# A minibinder against a DUF302 protein

The target is a DUF302 domain-containing protein from Micromonosporaceae: MVARQAQQTDYQARRLTIPVDAPFDDFRQRYEAAVPPLDTGSIVALVERRADWSEVVETARRQAPHDFFIFWSLDAQPLMGLAGSTAQCVEYLMGNHVVAERMFRHDPTVLAYVPLHLAIAQDEGGTTLTIDQPSHTLGSYGHPEITMVAVDLDHKLGRLLQHLGVPVPPSLMS

The starting binder has 80 residues: MEEILRKFRRLLRDPRVREAFRRYIEEGDYKPALEIAEREFAEELRGLSLLEKAQIFVRLVREYYPQLEGSGEDYYNAVR

Modelled complex:
Amino acid sequence: MVARQAQQTDYQARRLTIPVDAPFDDFRQRYEAAVPPLDTGSIVALVERRADWSEVVETARRQAPHDFFIFWSLDAQPLMGLAGSTAQCVEYLMGNHVVAERMFRHDPTVLAYVPLHLAIAQDEGGTTLTIDQPSHTLGSYGHPEITMVAVDLDHKLGRLLQHLGVPVPPSLMS
Amino acid sequence: MEEILRKFRRLLRDPRVREAFRRYIEEGDYKPALEIAEREFAEELRGLSLLEKAQIFVRLVREYYPQLEGSGEDYYNAVR
């Protein structure tokens, strides 16, 4: 019997750096108004009553009009300020568990890449949003449906950016 | 792409094609629709990467269900 070995898969990521023509605090508020926090109470209630998956879908649709929830966030400035930095950054995990399920059924390790990790930051050059393009990261699985869902995530991200009034990288709409 | 979409509109006259794409949209079963696309567009897909094929397929889905392009409507809202 051959012992299992670590596997390496190289893939070409695409980092999107999106300039934001607004002060950091204004854009952070706009982003957080568009992307609500995940309602964990609703999730717990659905699980406790053993709801049909269709009810999970309808609940998510109702709660996230722009298709994404904030699963987690961290304002890095308080800690980084102790090291002397004046830069601002909030990092987020942003996702949608209904979208994730369409990939999870094929490979649960997709949860290493969704919810999506992004940063809203301000430095001397201004405010930016930085995120890796989902289809490039998740396409590395080589799976037809995971790749199709990841292209859908590109499009959802593009529509969110459009709603936020920032430049939309053309590749998100391919 | 416009030639692909024009051909696909003709294919949508076949109720079996519409049923395959309905199954993807409403039931999450992608395989029948993908099989049709791979068969009917074999030449157009030749030599394309998985990502490029997925981009085409998503465009076919939108042609079947145009509401996904509208005022923020999410195709996942139709997949119940």
């Amino acid at each position: 019997m051959v012992a299992r070995q670590a596997q390496q898969t190289d893939y070409q990521a695409r980092r999107l750096t999106i300039p934001v023509d607004a002060p950091f605090d204004d854009f952070r508020q706009r982003y957080e108004a568009a992307v609500p926090p995940l309602d964990t109470g609703s999730i717990v209630a659905l699980v406790e009553r053993r709801a049909d998956w269709s009810e999970v879908v309808e609940t998510a649709r109702r709660q996230a009009p722009h298709d994404f929830f904030i699963f987690w966030s961290l304002d890095a400035q308080p800690l980084m300020g102790l090291a002397g930095s004046t830069a601002q950054c909030v990092e987020y995990l942003m996702g949608n568990h209904v979208v994730a399920e369409r990939m999870f059924r094929h490979d649960p390790t997709v949860l290493a890449y969704v919810p999506l990790h992004l940063a809203i930051a301000q430095d001397e050059g201004g405010t930016t949003l930085t995120i890796d393009q989902p289809s490039h990261t998740l396409g590395s699985y080589g799976h037809p449906e995971i790749t199709m869902v990841a292209v859908d995530l590109d499009h959802k991200l593009g529509r969110l950016l459009q709603h936020l009034g920032v430049p939309v990288p053309p590749s998100l709409m391919s | 792409m416009e030639e692909i979409l024009r051909k696909f509109r003709r294919l949508l006259r076949d109720p079996r094609v519409r049923e395959a794409f309905r199954r993807y949209i409403e039931e999450g079963d992608y395989k029948p629709a993908l099989e049709i696309a791979e068969r009917e567009f074999a030449e157009e897909l030749r030599g394309l990467s998985l990502l490029e094929k997925a981009q085409i397929f998503v465009r076919l889905v939108r042609e079947y269900y145009p509401q996904l392009e509208g005022s923020g409507e999410d195709y996942y809202n139709a997949v119940r």

The site is largely helical. Binder helix 4 lies across target T147, M148 and V151, helix 3 meets target P144 and E145, and tyrosines from helices 2 and 5 reach a charged patch around target R102 and D152.

Every structure and every effect on binding described here comes from computation, not experiment. Each variant makes one mutation in the incumbent, the best binder so far, and is judged against it.

## The face of helix 4

Binder Q55, on helix 4, rests against target V151 and S174. What does Q55→R do?

Prediction: The modelled interface improves, and this variant becomes the incumbent. Arginine keeps both contacts, though it brings a positive charge near target R14. Its long aliphatic stem may suit V151, but the contacts offer no clear explanation for the gain.

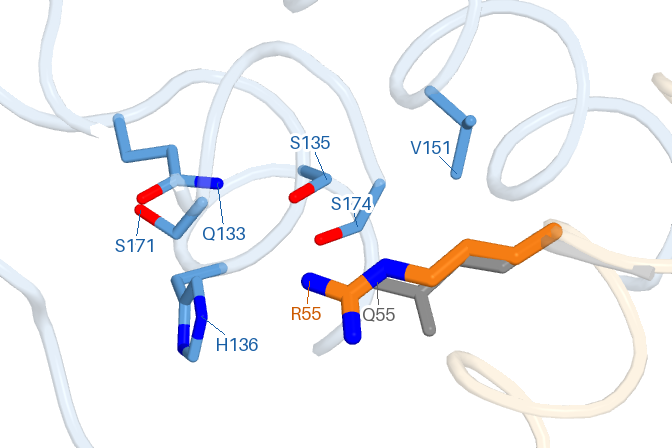
Q55→R near target V151 and S174, with the old side chain in gray, the new one in orange and target residues in blue. Only one of the repeated predictions is pictured each time, with dashes for its possible hydrogen bonds; some don't hold up in repeat predictions, and the text doesn't count them.

Binder L50, early in helix 4, nestles against target G142, H143 and T147. How does L50→P fare?

Prediction: Predicted affinity is lower, so L50 stays. Proline only grazes T147, and the binder shifts on the target. The short ring probably cannot cover the surface that leucine does.

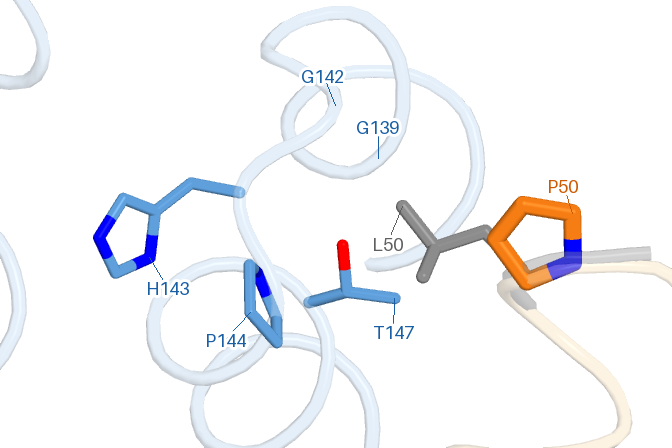
L50→P beside target G142, H143 and T147.

One turn along, binder A54 sits against target T147 and M148. What follows from A54→G?

Prediction: The variant underperforms in silico and is dropped. Glycine makes only faint contact with target M148 and V151. Removing the methyl group likely leaves a gap, and glycine also tends to destabilize helices.

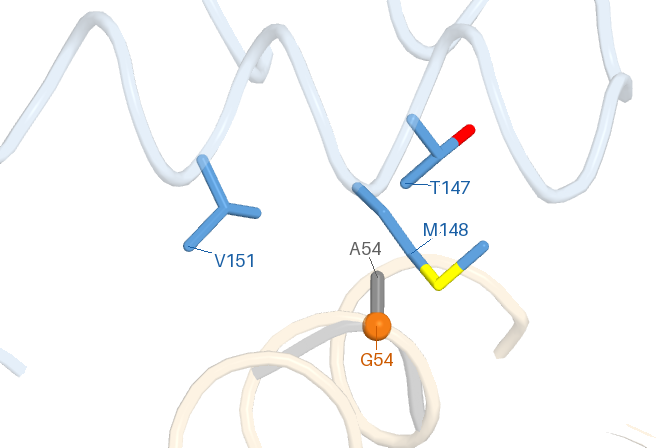
A54→G facing target T147, M148 and V151.

## Around target R102 and K156

Binder L68, in the loop after helix 4, has no consistent contact with the target. What is the effect of L68→Y?

Prediction: The mutation is predicted to strengthen binding and is carried forward. Tyrosine hydrogen-bonds to target R102 and D152 and lies against D152. The binder repositions, bringing its L51 onto target T147 and its E69 backbone into a hydrogen bond with target K156. A long side chain ending in a hydroxyl plausibly engages this charged pair as leucine cannot.

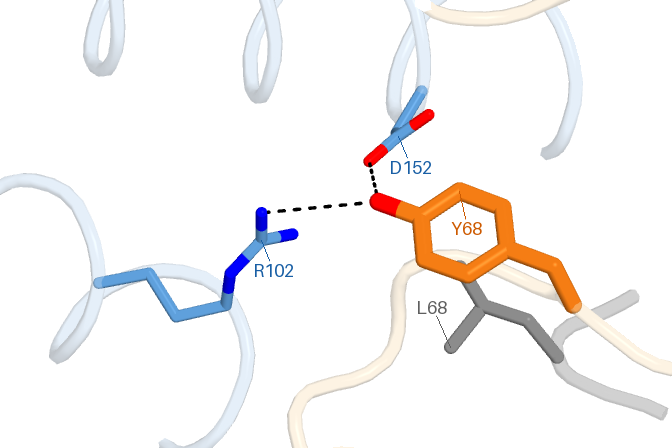
L68→Y with target R102 and D152.

Binder Y24, on helix 2, hydrogen-bonds to target R102. How does Y24→E compare?

Prediction: The modelled interface deteriorates sharply, and tyrosine is retained. Glutamate forms a salt bridge with R102 but also sits near the negative target E145, while binder L51 loses target S135 and T147. The position seems to need a neutral hydrogen-bonding group with tyrosine's shape and reach.

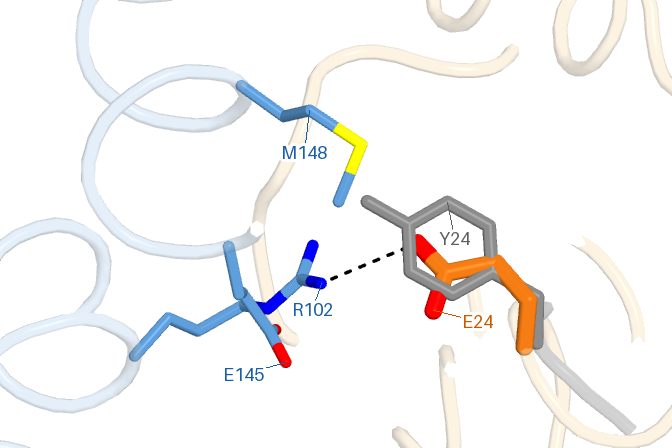
Y24→E among target R102, E145 and M148.

Binder loop residue E69 hydrogen-bonds to target K156 through its backbone and lies near the like-charged target D67. What happens with E69→P?

Prediction: This is a poorer predicted binder, so E69 remains. Proline touches target D152, but the K156 bond disappears and the binder shifts, losing contacts from its L51 to target S135 and T147 and from its E73 to target R61. Proline's constrained backbone may contribute, as may the loss of glutamate itself.

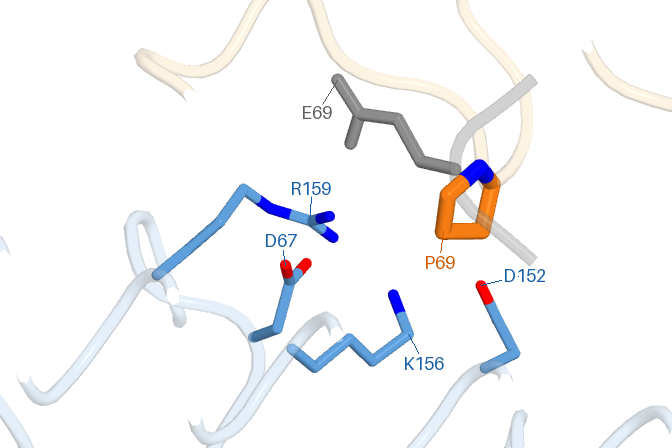
E69→P near target D67, D152 and K156.

Binder Y24 still offers its hydrogen bond to target R102. What does Y24→W bring?

Prediction: Predicted affinity is much lower, and the incumbent stands. Tryptophan leans on target M148 and makes no bond to R102. Binder Y30 trades M148 for target H106 and H143, and binder Y68 loses its hydrogen bond to target D152. Aromatic character alone appears insufficient, and the larger ring may displace its neighbors.

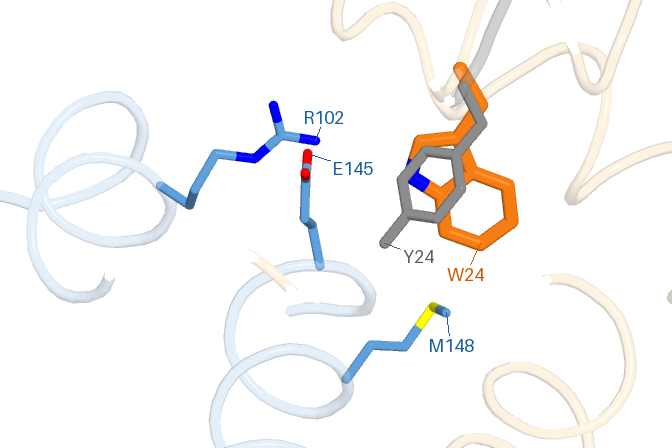
Y24→W among target R102, E145 and M148.

Binder E69 has its backbone bonded to target K156 and its charge near target D67. How does E69→A turn out?

Prediction: The mutation is predicted to weaken binding and is set aside. Alanine preserves the backbone bond and removes the like-charge pairing, so the contacts do not explain the loss. Since proline also underperforms, glutamate may contribute a longer-range attraction to target K156 and R159.

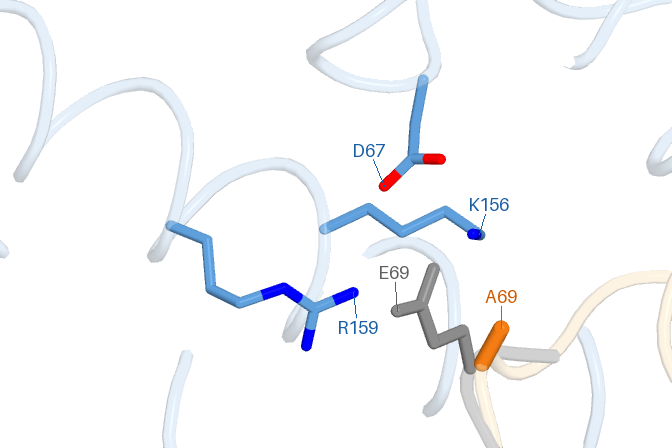
E69→A near target D67, K156 and R159.

## Helix 4 along target T147 and V151

Binder R55 touches target V151 and S174, with the positive target R14 close by. What comes of reversing its charge with R55→E?

Prediction: The variant underperforms in silico, leaving arginine in place. Glutamate keeps V151 but loses S174. Arginine outranks both glutamine and glutamate, which suggests that its length or charge is worth more than avoiding R14.

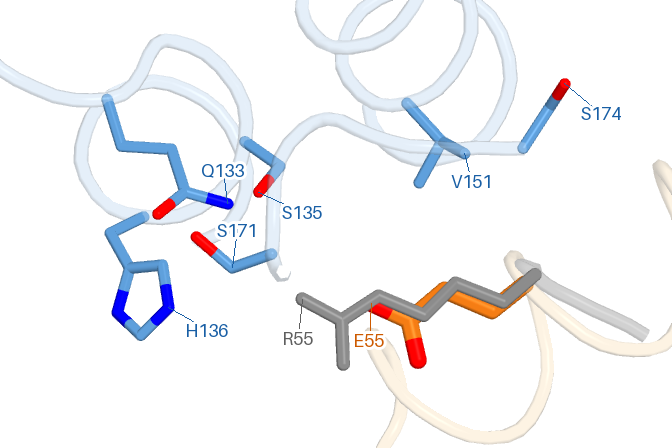
R55→E near target V151 and S174.

Binder A54 presents its methyl group to target T147 and M148. What is the result of A54→N?

Prediction: This is a far poorer predicted binder, and it is discarded. The model cannot place it on the target with confidence, so no new contacts can be described. Asparagine is probably too large and polar for this spot. With glycine also losing, the space seems sized for alanine.

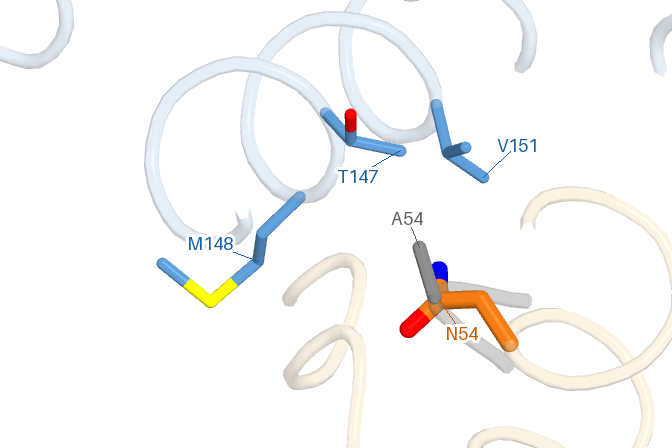
A54→N with target T147, M148 and V151.

Binder L51, on helix 4, fits against target S135, H136 and T147. What does L51→F do?

Prediction: Predicted affinity falls steeply, so leucine is kept. Again no reliable docking arrangement emerges. Both side chains are hydrophobic, which points to shape: a broad, rigid ring may not fit where branched leucine does.

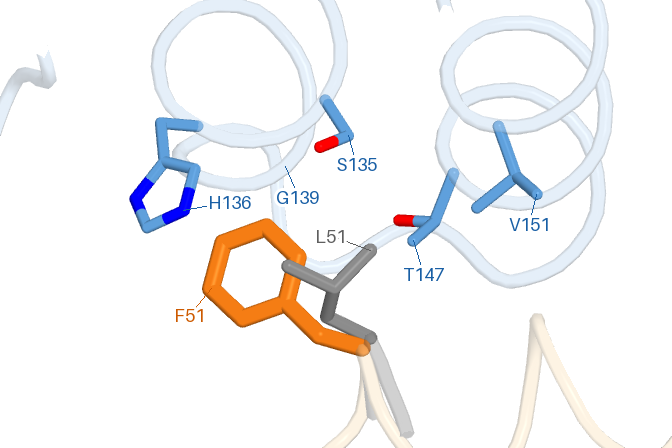
L51→F with target S135, H136 and T147.

## Helix 3 and the loop before it

Binder G28, in the loop between helices 2 and 3, only brushes target R105 and E145. How does G28→R fare?

Prediction: The variant outperforms in silico and becomes the incumbent. Arginine forms a salt bridge with target E101 and lies along target R105, while binder Y30 gains contact with target P144. The new ion pair and added packing likely outweigh the repulsion from R105.

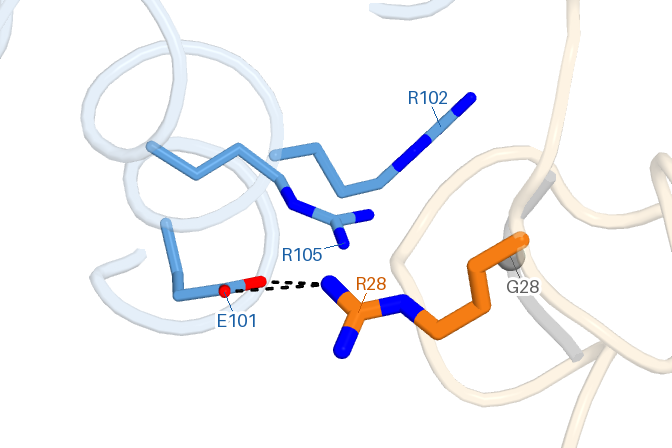
G28→R beside target E101, R102 and R105.

Binder L34, on helix 3, contacts target P144. What follows from L34→W?

Prediction: Predicted affinity is higher, and the mutation joins the incumbent. Tryptophan spans target P144 and M148. Binder L50 also reaches P144, and binder S71 gains a hydrogen bond to target K156. The wide indole ring probably covers more of this nonpolar patch than leucine can.

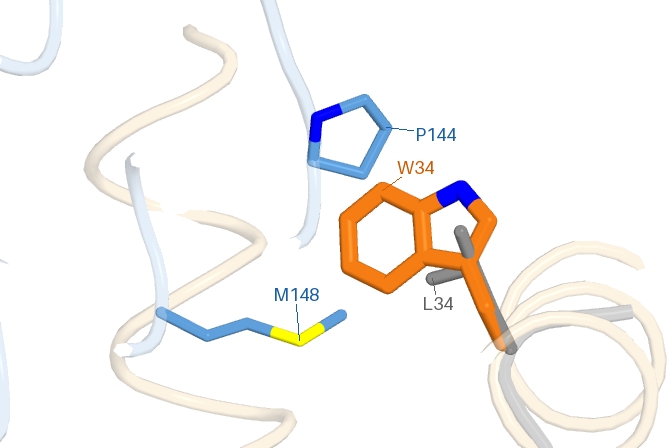
L34→W over target P144 and M148.

Binder R28 pairs with target E101 and meets target R105 through both packing and a backbone hydrogen bond. What is the effect of R28→A?

Prediction: The modelled interface deteriorates, so R28 stays. Alanine keeps the backbone bond and touches target R102, but the salt bridge is gone, as are the hydrogen bonds to R102 from binder Y24, Y68 and G70. Both glycine and alanine trail arginine, supporting a role for the long, charged side chain.

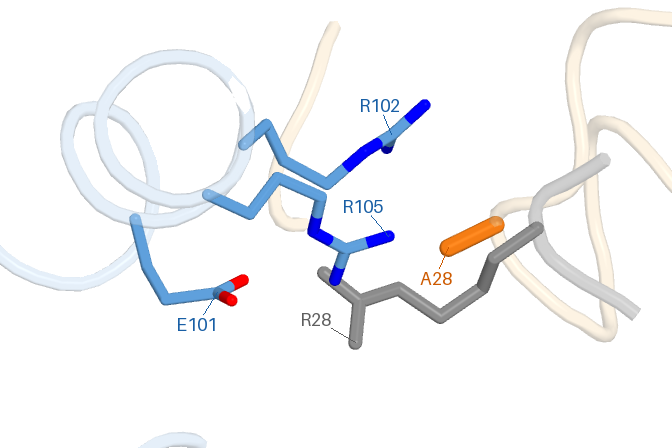
R28→A beside target E101, R102 and R105.

## Near target H155 and E145

Binder R62, on helix 4, hydrogen-bonds to target H155 and sits near the like-charged target R159. How does R62→Y compare?

Prediction: The mutation is predicted to weaken binding and is not adopted. Tyrosine lies against H155 and hydrogen-bonds to target D152, while binder Y68 loses its own bond to D152. The two tyrosines may compete for that partner, and the ring seems a poor substitute for the hydrogen bond to H155.

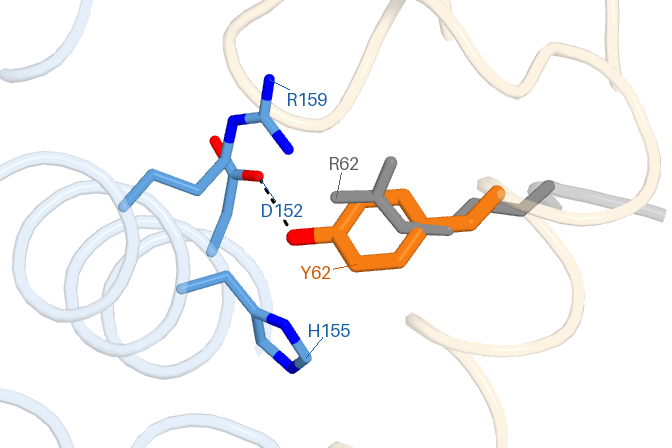
R62→Y near target D152, H155 and R159.

With binder R62 still bonded to target H155, what happens with R62→F?

Prediction: The variant underperforms badly in silico, and arginine remains. Phenylalanine rests on H155 without a hydrogen bond. Among other rearrangements, binder R55 loses target S174 and binder E69 loses its bond to target K156. The order of arginine, then tyrosine, then phenylalanine suggests that this charged surface wants a polar partner.

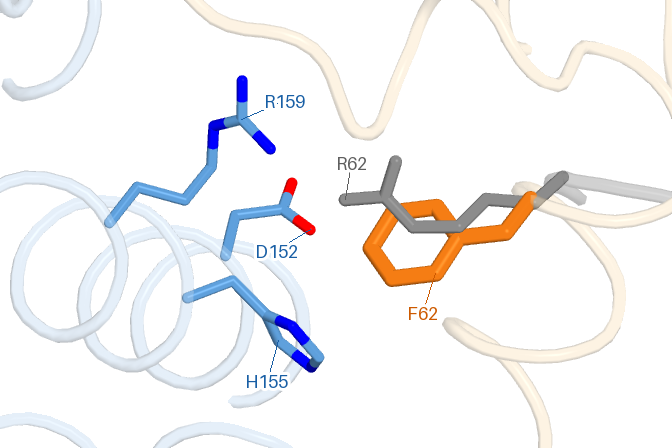
R62→F near target D152, H155 and R159.

Binder Y30, on helix 3, spreads over target H143, P144, E145 and M148. What does Y30→A bring?

Prediction: This is a poorer predicted binder, so the tyrosine is kept. Alanine touches only E145, and binder D29 now lies close to that same negative residue. Losing the ring's broad coverage is the likely cost.

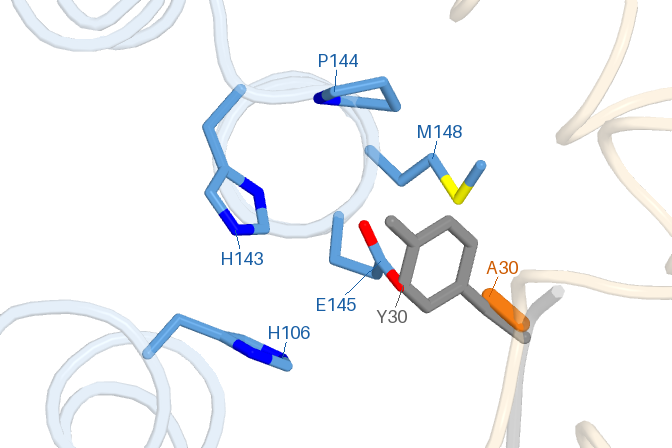
Y30→A facing target H143, P144, E145 and M148.

Binder Y24 hydrogen-bonds to target R102 in an incumbent that now includes R28 and W34. How does Y24→E turn out in this setting?

Prediction: Predicted affinity is again far lower, and Y24 stays. The salt bridge with R102 forms, but binder R28, Y30 and W34 lose their packing against target R105, H143 and M148, respectively. No clash of charge with target E145 appears this time, so that repulsion is unlikely to be the whole story. Tyrosine may help hold the neighboring contacts in place.

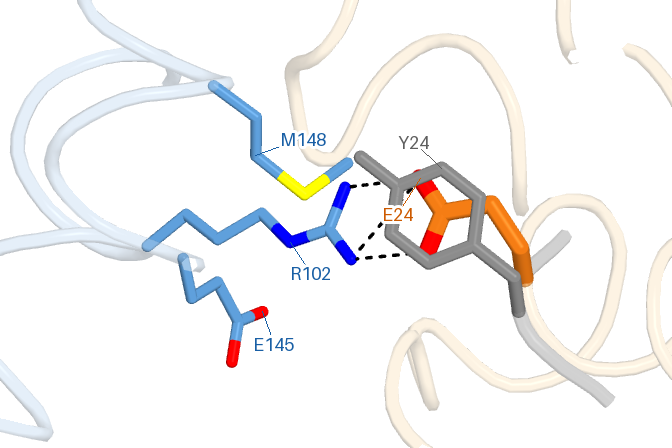
Y24→E in the binder carrying R28 and W34, with target R102, E145 and M148.

## The whole interface

The best design overall carries G28→R + L34→W + Q55→R + L68→Y. It is a far better predicted binder than the starting design, and its interface is modelled with confidence.

Its sequence is: MEEILRKFRRLLRDPRVREAFRRYIEERDYKPAWEIAEREFAEELRGLSLLEKARIFVRLVREYYPQYEGSGEDYYNAVR

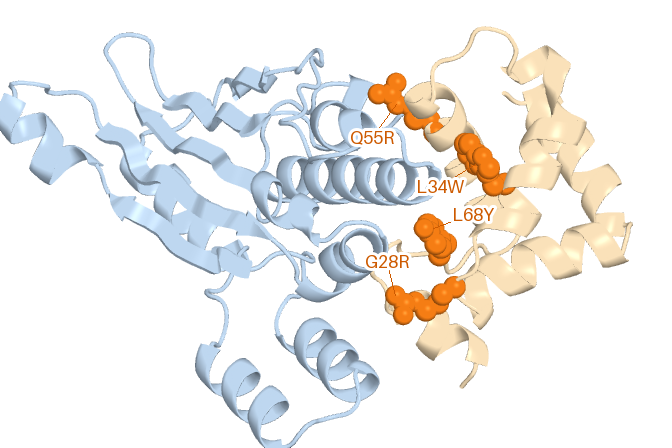
The final complex, with the target in pale blue, the binder in pale orange and the side chains that differ from the start as orange spheres.

Over target P144, T147 and M148, the predictions favor close nonpolar packing, with size matched to each binder position. Positions 30 and 34 suit the broad rings of tyrosine and tryptophan, 50 and 51 suit leucine, and 54 suits alanine. Binder F57 and V58 also cover target M148, though neither is varied here.

Around that core, the predictions favor polar side chains with reach. Binder tyrosines 24 and 68 hydrogen-bond to target R102, with 68 also engaging target D152. Arginine is preferred at binder position 28 for target E101, at 55 for target V151 and S174, and at 62 for target H155. Glutamate is preferred at 69, for reasons the contacts leave open.

The largest predicted penalties come from crowding binder positions 51 and 54, replacing Y24 with glutamate or tryptophan, and putting a purely nonpolar ring at 62. Proline at 50 or 69 and trimming at 28, 30 or 54 are also disfavored. Charge pairing alone is a poor guide in these models: all three favored arginines sit near a target arginine, while a salt bridge from position 24 does not make up for the missing tyrosine.